# Residue changes in a helical minibinder against an archaeal Toprim domain protein

The most distinctive residue at this site is a phenylalanine of the target, a broad aromatic surface at the end of a helix, with an aspartate just after it in a loop. Two neighbouring arginines lie a few positions earlier, and a second helix nearby offers small nonpolar residues and a glutamate. The site therefore mixes greasy patches with strong charges of both signs.

The target is a Toprim domain-containing protein from Archaea; the sequence used may be one domain of it. Toprim domains are best known from topoisomerases and primases. Structures and binding outcomes alike were computed here, and nothing was measured.

Target sequence: MKRRAPLMTTWRLIEGMRAPRVPLHPRHEEAREVLAALQEDQTATSRPILVEGPRDVAALKALGLLGPFEVLNRGWDVSRRIAHLVETYGPRGSDGGPALHLLMDWDRTGGRLQTTFRRRLEAFDVKVDEEVRRVLMRCLKPETRTVEGMSGLIDILGVEGR

The binder is a 74-residue minibinder.

Starting binder sequence: NEQENKELLKDIDYFFKLLIEDKDKHSSEYKIELAKRTFKRGKKLLDEEYAKILEKIFKIYYEKFKEQKKEANQ

The aromatic residue is Phe124 of the target, followed by Asp125; the arginines are Arg119 and Arg120. In the starting model, binder helix 1 supplied Asp11, Ile12 and Phe15 to Phe124, while Glu7 paired with both arginines. Phe15, Leu18 and Leu19 covered the target helix around Ala83 and Glu87. Lys25 and His26, in the loop after helix 1, also met Glu87. From helix 2, Thr38 touched Phe124, Arg37 and Arg41 faced Asp125, and Leu45 rested on Ala123.

Each variant below was compared with the incumbent, the best design at that point. The starting design was the first incumbent.

## E7K

The change E7K replaced an acid on binder helix 1 with a base, and the variant was less likely to bind, by the model. Glu7 had formed salt bridges with target Arg119 and Arg120 and lain against Arg120. With Lys7, the model did not settle on a reliable placement, so no new contacts can be read. The likely reason is charge: lysine would bring a positive group towards two positive arginines. The incumbent was kept.

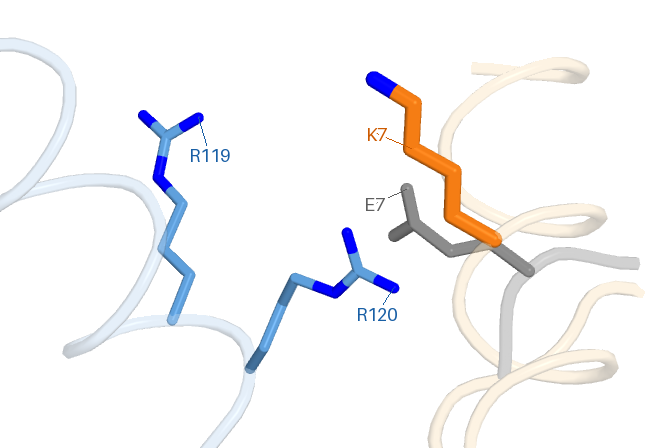
E7K in close-up, with the old glutamate in gray, the new lysine in orange and target residues Arg119 and Arg120 in blue. Dashes in these pictures mark polar contacts in a single prediction; some don't hold up in repeat predictions, and the text doesn't count them.

## D11Y

D11Y put a large aromatic side chain in place of a small acid in the middle of helix 1, and it was predicted to be severely damaging. Asp11 had been hydrogen-bonded to target Ser79, salt-bridged to Arg120, and in contact with Ser79 and Phe124. No dependable pose was obtained for Tyr11. Tyrosine carries no negative charge to offer Arg120 and is much bulkier, which probably explains the loss. Asp11 stayed in the incumbent.

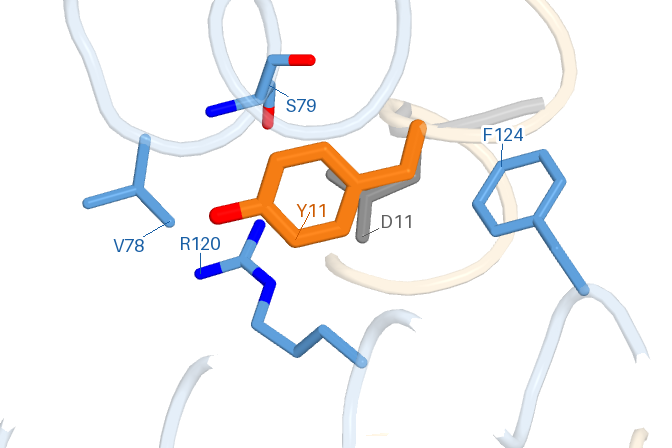
D11Y in close-up, with the variant laid onto the earlier design's pose and target residues Val78, Ser79, Arg120 and Phe124 drawn.

## Y30L

Y30L exchanged an aromatic residue for a smaller aliphatic one near the start of helix 2, and the variant was more likely to bind, by the model. Tyr30 had made only marginal contact with target Gly90 and Pro91, and Leu30 had no lasting contact at all. Elsewhere, Asp11 gained contact with Ile82, Tyr14 with Asp77 and Leu18 with His84. Against that, Phe15 lost Ala83, His26 lost its hydrogen bond to the backbone of Glu87, and Arg37 lost Pro91. These mixed shifts do not clearly explain the gain. Y30L was carried forward into the new incumbent.

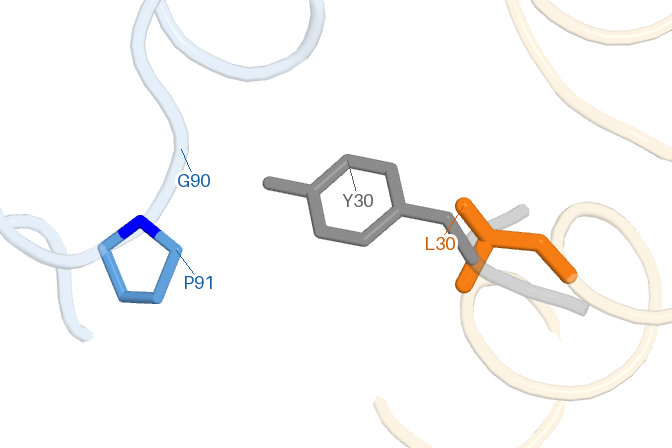
Y30L in close-up, with target residues Gly90 and Pro91 drawn.

## L18Y

L18Y introduced a larger, partly polar ring late in helix 1, and the change was expected to reduce affinity. Leu18 had packed against target Ala83 and His84. Tyr18 kept both and added Glu87, so the loss did not come from missing contact at the position itself. Farther up the helix, Lys10 lost its salt bridge with Asp77 and its contact with Ser79, and Asp11 also came away from Ser79. Phe15, His26 and Arg41 each gained a contact. One plausible reading is that the bulkier side chain disturbed the fit of the helix. Leu18 was retained.

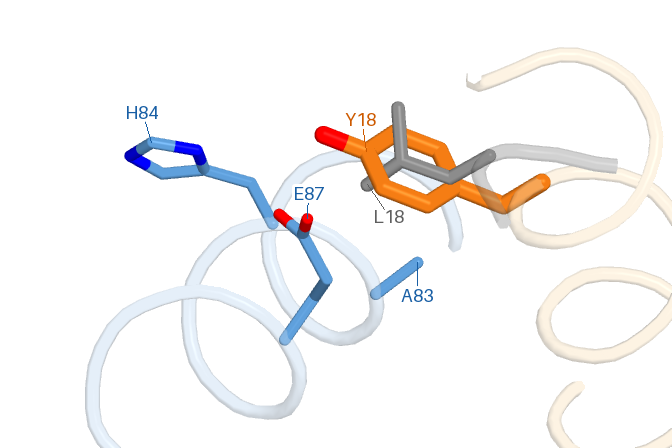
L18Y in close-up, with target residues Ala83, His84 and Glu87 drawn.

## R37I

R37I removed a positive charge from helix 2, and the modelled interaction became much weaker. In the incumbent, Arg37 had formed a salt bridge with target Asp125. The model gave no trustworthy position for Ile37. Isoleucine is nonpolar and cannot pair with an aspartate, so the lost charge is the probable cause. Arg37 remained in place.

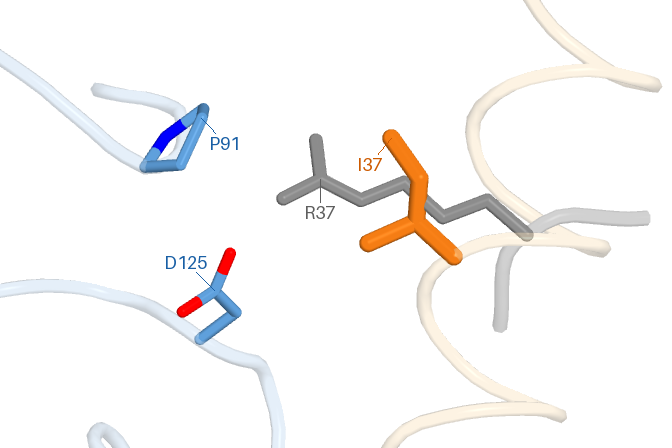
R37I in close-up, with target residues Pro91 and Asp125 drawn.

## I12L

I12L swapped one aliphatic side chain for another of the same size on helix 1, yet it was predicted to be strongly damaging. Ile12 had lain against target Phe124, and Leu12 did the same. The listed contacts therefore do not explain the drop. The two side chains differ in where they branch, so a tight local fit against the aromatic ring may matter, but that is only an inference. Ile12 was kept.

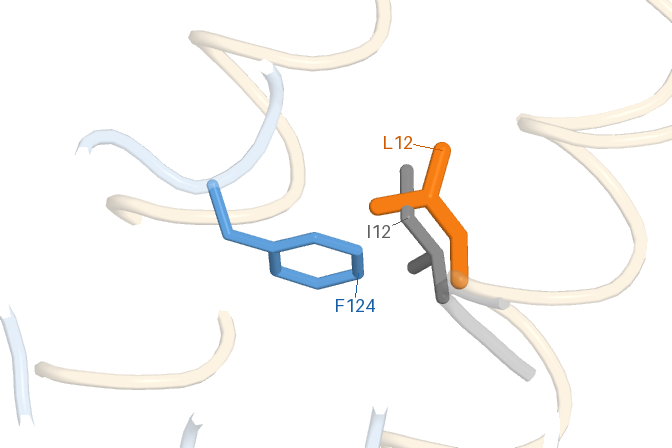
I12L in close-up, with target residue Phe124 drawn.

## L19H

L19H placed a polar ring at the end of helix 1, and the variant was far less likely to bind, by the model. Leu19 had only grazed target Glu87. His19 could not be placed with confidence. Such slight contact cannot account for so large a drop; replacing a greasy side chain with a polar one may have cost more than the contact suggests. The incumbent did not change.

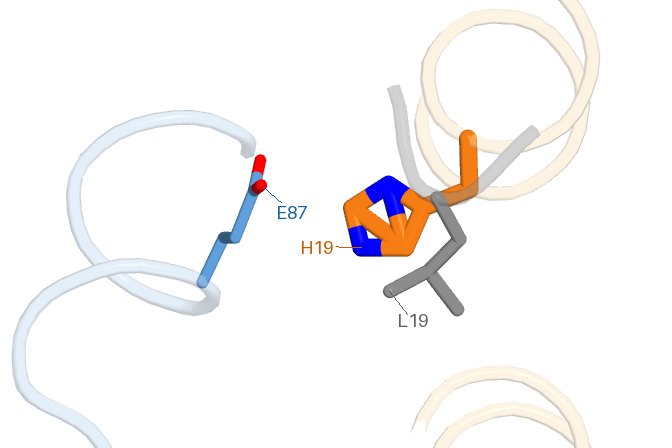
L19H in close-up, with target residue Glu87 drawn.

## R41Y

R41Y substituted an uncharged aromatic residue for a long, positive one on helix 2, and it was expected to reduce affinity greatly. The side chain of Arg41 had hydrogen-bonded to the backbone of target Glu122 and Ala123, while also covering Ala123, Phe124 and Asp125. For Tyr41, no pose was reliable enough to interpret. Tyrosine lacks the positive charge that suits the neighbourhood of Asp125, a likely part of the loss. Arg41 stayed.

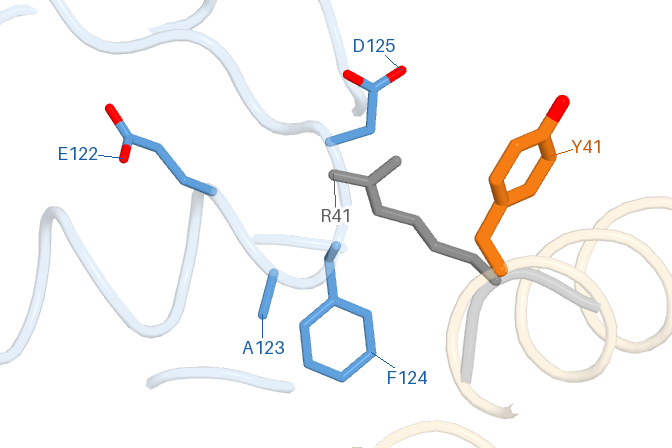
R41Y in close-up, with the variant laid onto the earlier design's pose and target residues Glu122, Ala123, Phe124 and Asp125 drawn.

## K10I

K10I turned a charged residue of helix 1 into a nonpolar one, and it was predicted to be damaging. Lys10 had been salt-bridged to target Asp77 and had packed against Ser79; Ile10 kept only a faint touch on Ser79. Contacts from Asp11 to Ile82, Tyr14 to Asp77 and Leu18 to His84 disappeared as well. Losing the positive charge beside Asp77 is the simplest explanation. Lys10 was kept.

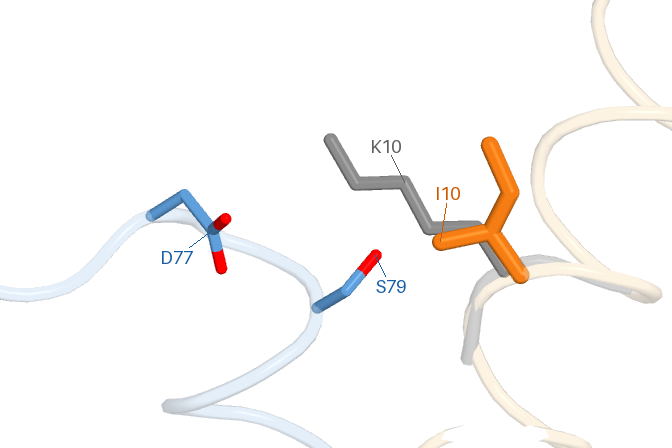
K10I in close-up, with target residues Asp77 and Ser79 drawn.

## K25R

K25R kept the positive charge in the loop but changed the group carrying it, and the modelled interaction became far weaker. Lys25 had rested on target Glu87 and hydrogen-bonded to Thr88, whereas Arg25 made only passing contact with either. Salt bridges from Glu7 to Arg120 and from Lys10 to Asp77 were also lost, along with Tyr14's contact with Asp77. Since the charge was unchanged, the larger head group of arginine may have fitted less well. Lys25 remained.

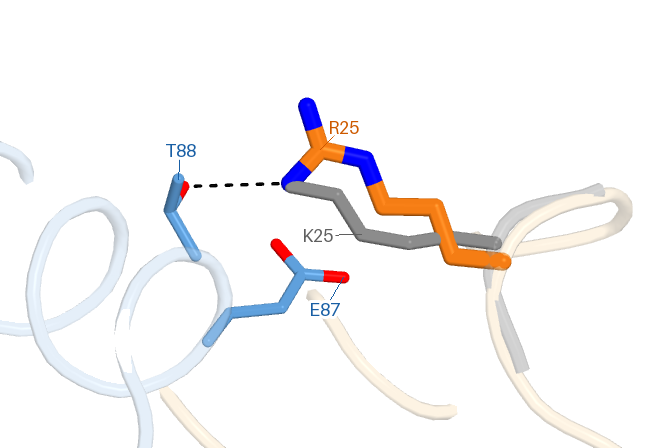
K25R in close-up, with target residues Glu87 and Thr88 drawn.

## K10R

K10R returned to helix 1 with a change that preserved charge, and this variant too was less likely to bind, by the model. The salt bridge of Lys10 with target Asp77 and its packing on Ser79 gave way to weak contact with both. Asp22 also lost its contact with Glu87. A positive charge alone was evidently not enough here; the bulkier arginine may have sat less comfortably. The incumbent again kept Lys10.

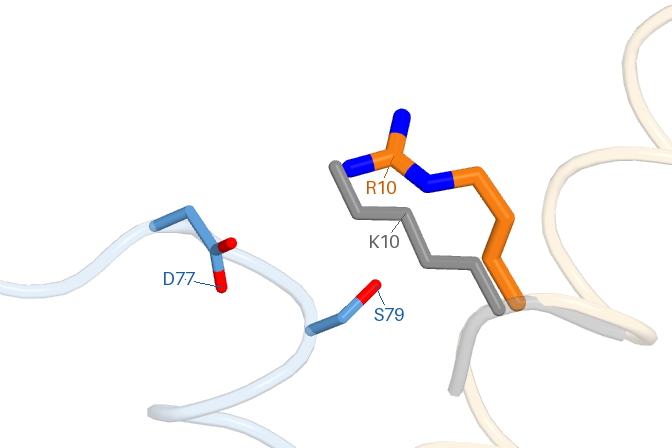
K10R in close-up, with target residues Asp77 and Ser79 drawn.

## L19V

L19V trimmed an aliphatic side chain while keeping it nonpolar, and the change was expected to reduce affinity. Leu19 had touched target Glu87 lightly, and Val19 made no steady contact. Asp22 also moved out of contact with Glu87. The shorter side chain may simply have reached less far, although the contact at stake was small. Leu19 was retained.

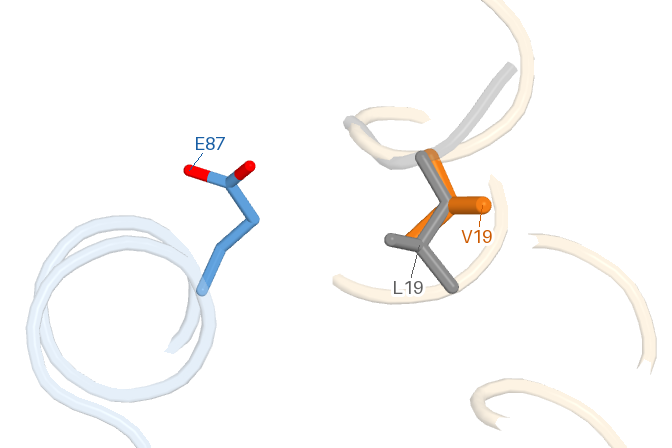
L19V in close-up, with target residue Glu87 drawn.

## L45Y

L45Y put a bulky aromatic residue on helix 2 where a leucine had been, and it was predicted to be highly damaging. Leu45 had packed on target Ala123. Tyr45 had no pose firm enough to show what replaced that contact. Ala123 is small, and a large ring with a polar hydroxyl may have been a poor match for the space beside it. Leu45 stayed in the incumbent.

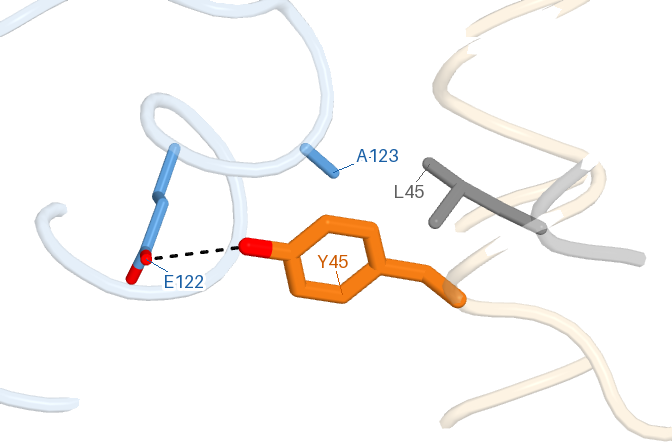
L45Y in close-up, with target residues Glu122 and Ala123 drawn.

## Y14A

Y14A cut a large aromatic side chain on helix 1 back to a methyl group, and it was predicted to be strongly advantageous. Tyr14 had packed on target Asp77, Ser79 and Arg80, while Ala14 touched only Ser79. Phe15, next to it, regained contact with Ala83. The gain thus came despite a smaller contact at position 14; relief of crowding by the big ring is a reasonable inference. Y14A joined Y30L in the new incumbent.

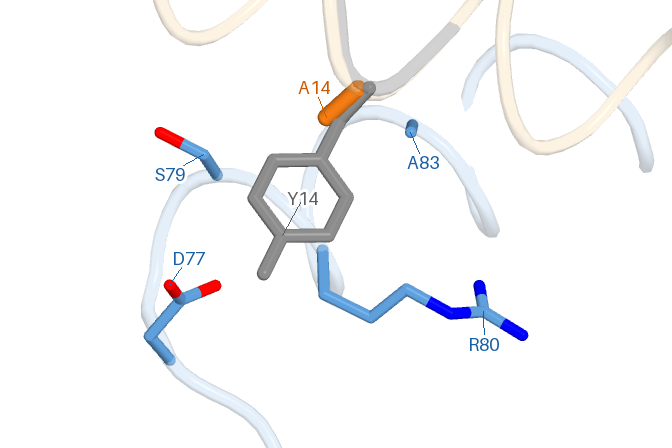
Y14A in close-up, with target residues Asp77, Ser79, Arg80 and Ala83 drawn.

## E7D

E7D shortened the acid on helix 1 without altering its charge, and it was predicted to be tolerated, with affinity about the same. Glu7 had bridged target Arg119 and Arg120; Asp7 kept the salt bridge and packing with Arg120 but lost Arg119. Lys25 and His26 gained polar contacts with Glu87, while Lys10, Leu18 and Leu19 each lost a contact. The retained negative charge probably explains the tolerance. With no advantage shown, Glu7 was kept.

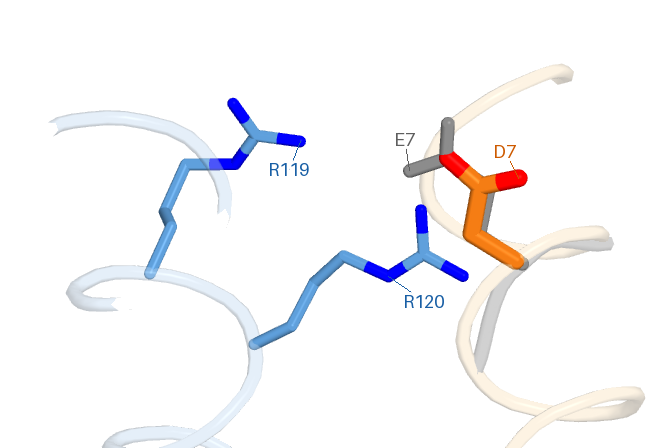
E7D in close-up, with target residues Arg119 and Arg120 drawn.

## L18Y on the Y14A background

L18Y was modelled again, now beside Ala14, and the variant was far less likely to bind, by the model. In this incumbent, Leu18 had packed on target Arg80, Ala83, His84 and Glu87. Tyr18 gave no dependable pose. The extra room left by Ala14 did not make tyrosine acceptable, which fits the idea that its size or polarity suits this surface poorly. Leu18 was kept.

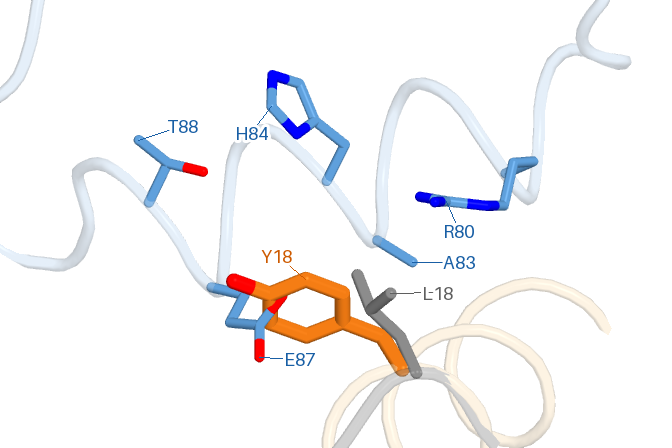
L18Y in close-up, with the variant laid onto the earlier design's pose and target residues Arg80, Ala83, His84, Glu87 and Thr88 drawn.

## Overall best design

The best design was the starting sequence with Y30L and Y14A, and it was far more likely to bind than the start, by the model.

Final binder sequence: NEQENKELLKDIDAFFKLLIEDKDKHSSELKIELAKRTFKRGKKLLDEEYAKILEKIFKIYYEKFKEQKKEANQ

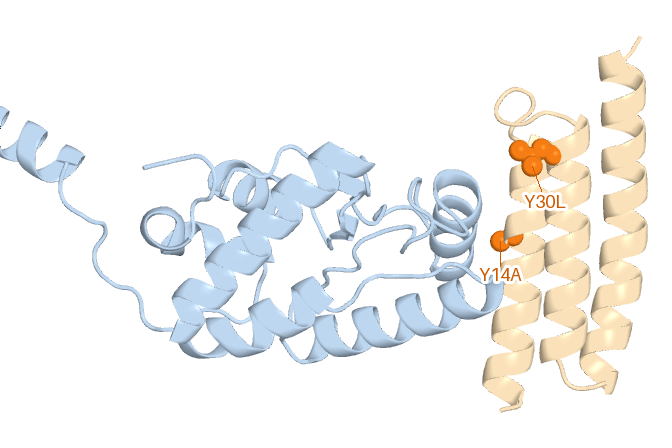
The whole final complex, with the target in pale blue, the binder in pale orange and the side chains that differ from the start shown as orange spheres.

## What this target wants from a binder

The predictions favor a binder whose helix 1 matches charge at one end and offers fitted nonpolar side chains towards the other.

- Position 7 needs an acid facing Arg119 and Arg120: aspartate was tolerated, lysine was not. Position 11 also favors aspartate, close to Ser79 and Arg120.
- Position 10 favors lysine specifically, since neither a nonpolar residue nor arginine replaced it well. Lysine was likewise preferred over arginine at position 25, near Glu87 and Thr88.
- Positions 12, 18 and 19 favor the original aliphatic residues. Even isoleucine to leucine at 12 was costly, and tyrosine at 18 failed to help on either background.
- On helix 2, arginines at 37 and 41 suit the surroundings of Asp125, although Arg37 made no listed contact in the final model. Leucine at 45 suits small Ala123.
- Position 14 favors a small residue, and leucine was preferred to tyrosine at position 30, for reasons the contacts leave open.

The main things to avoid are reversed or missing charge beside the arginines and aspartates, and bulky aromatics at positions 11, 14, 18, 41 and 45. More contact is not a reliable goal in itself: Y14A gave up contacts and was still predicted to improve binding. Phe15 and Thr38, which both meet Phe124, were never varied, so their importance is suggested only by their contacts.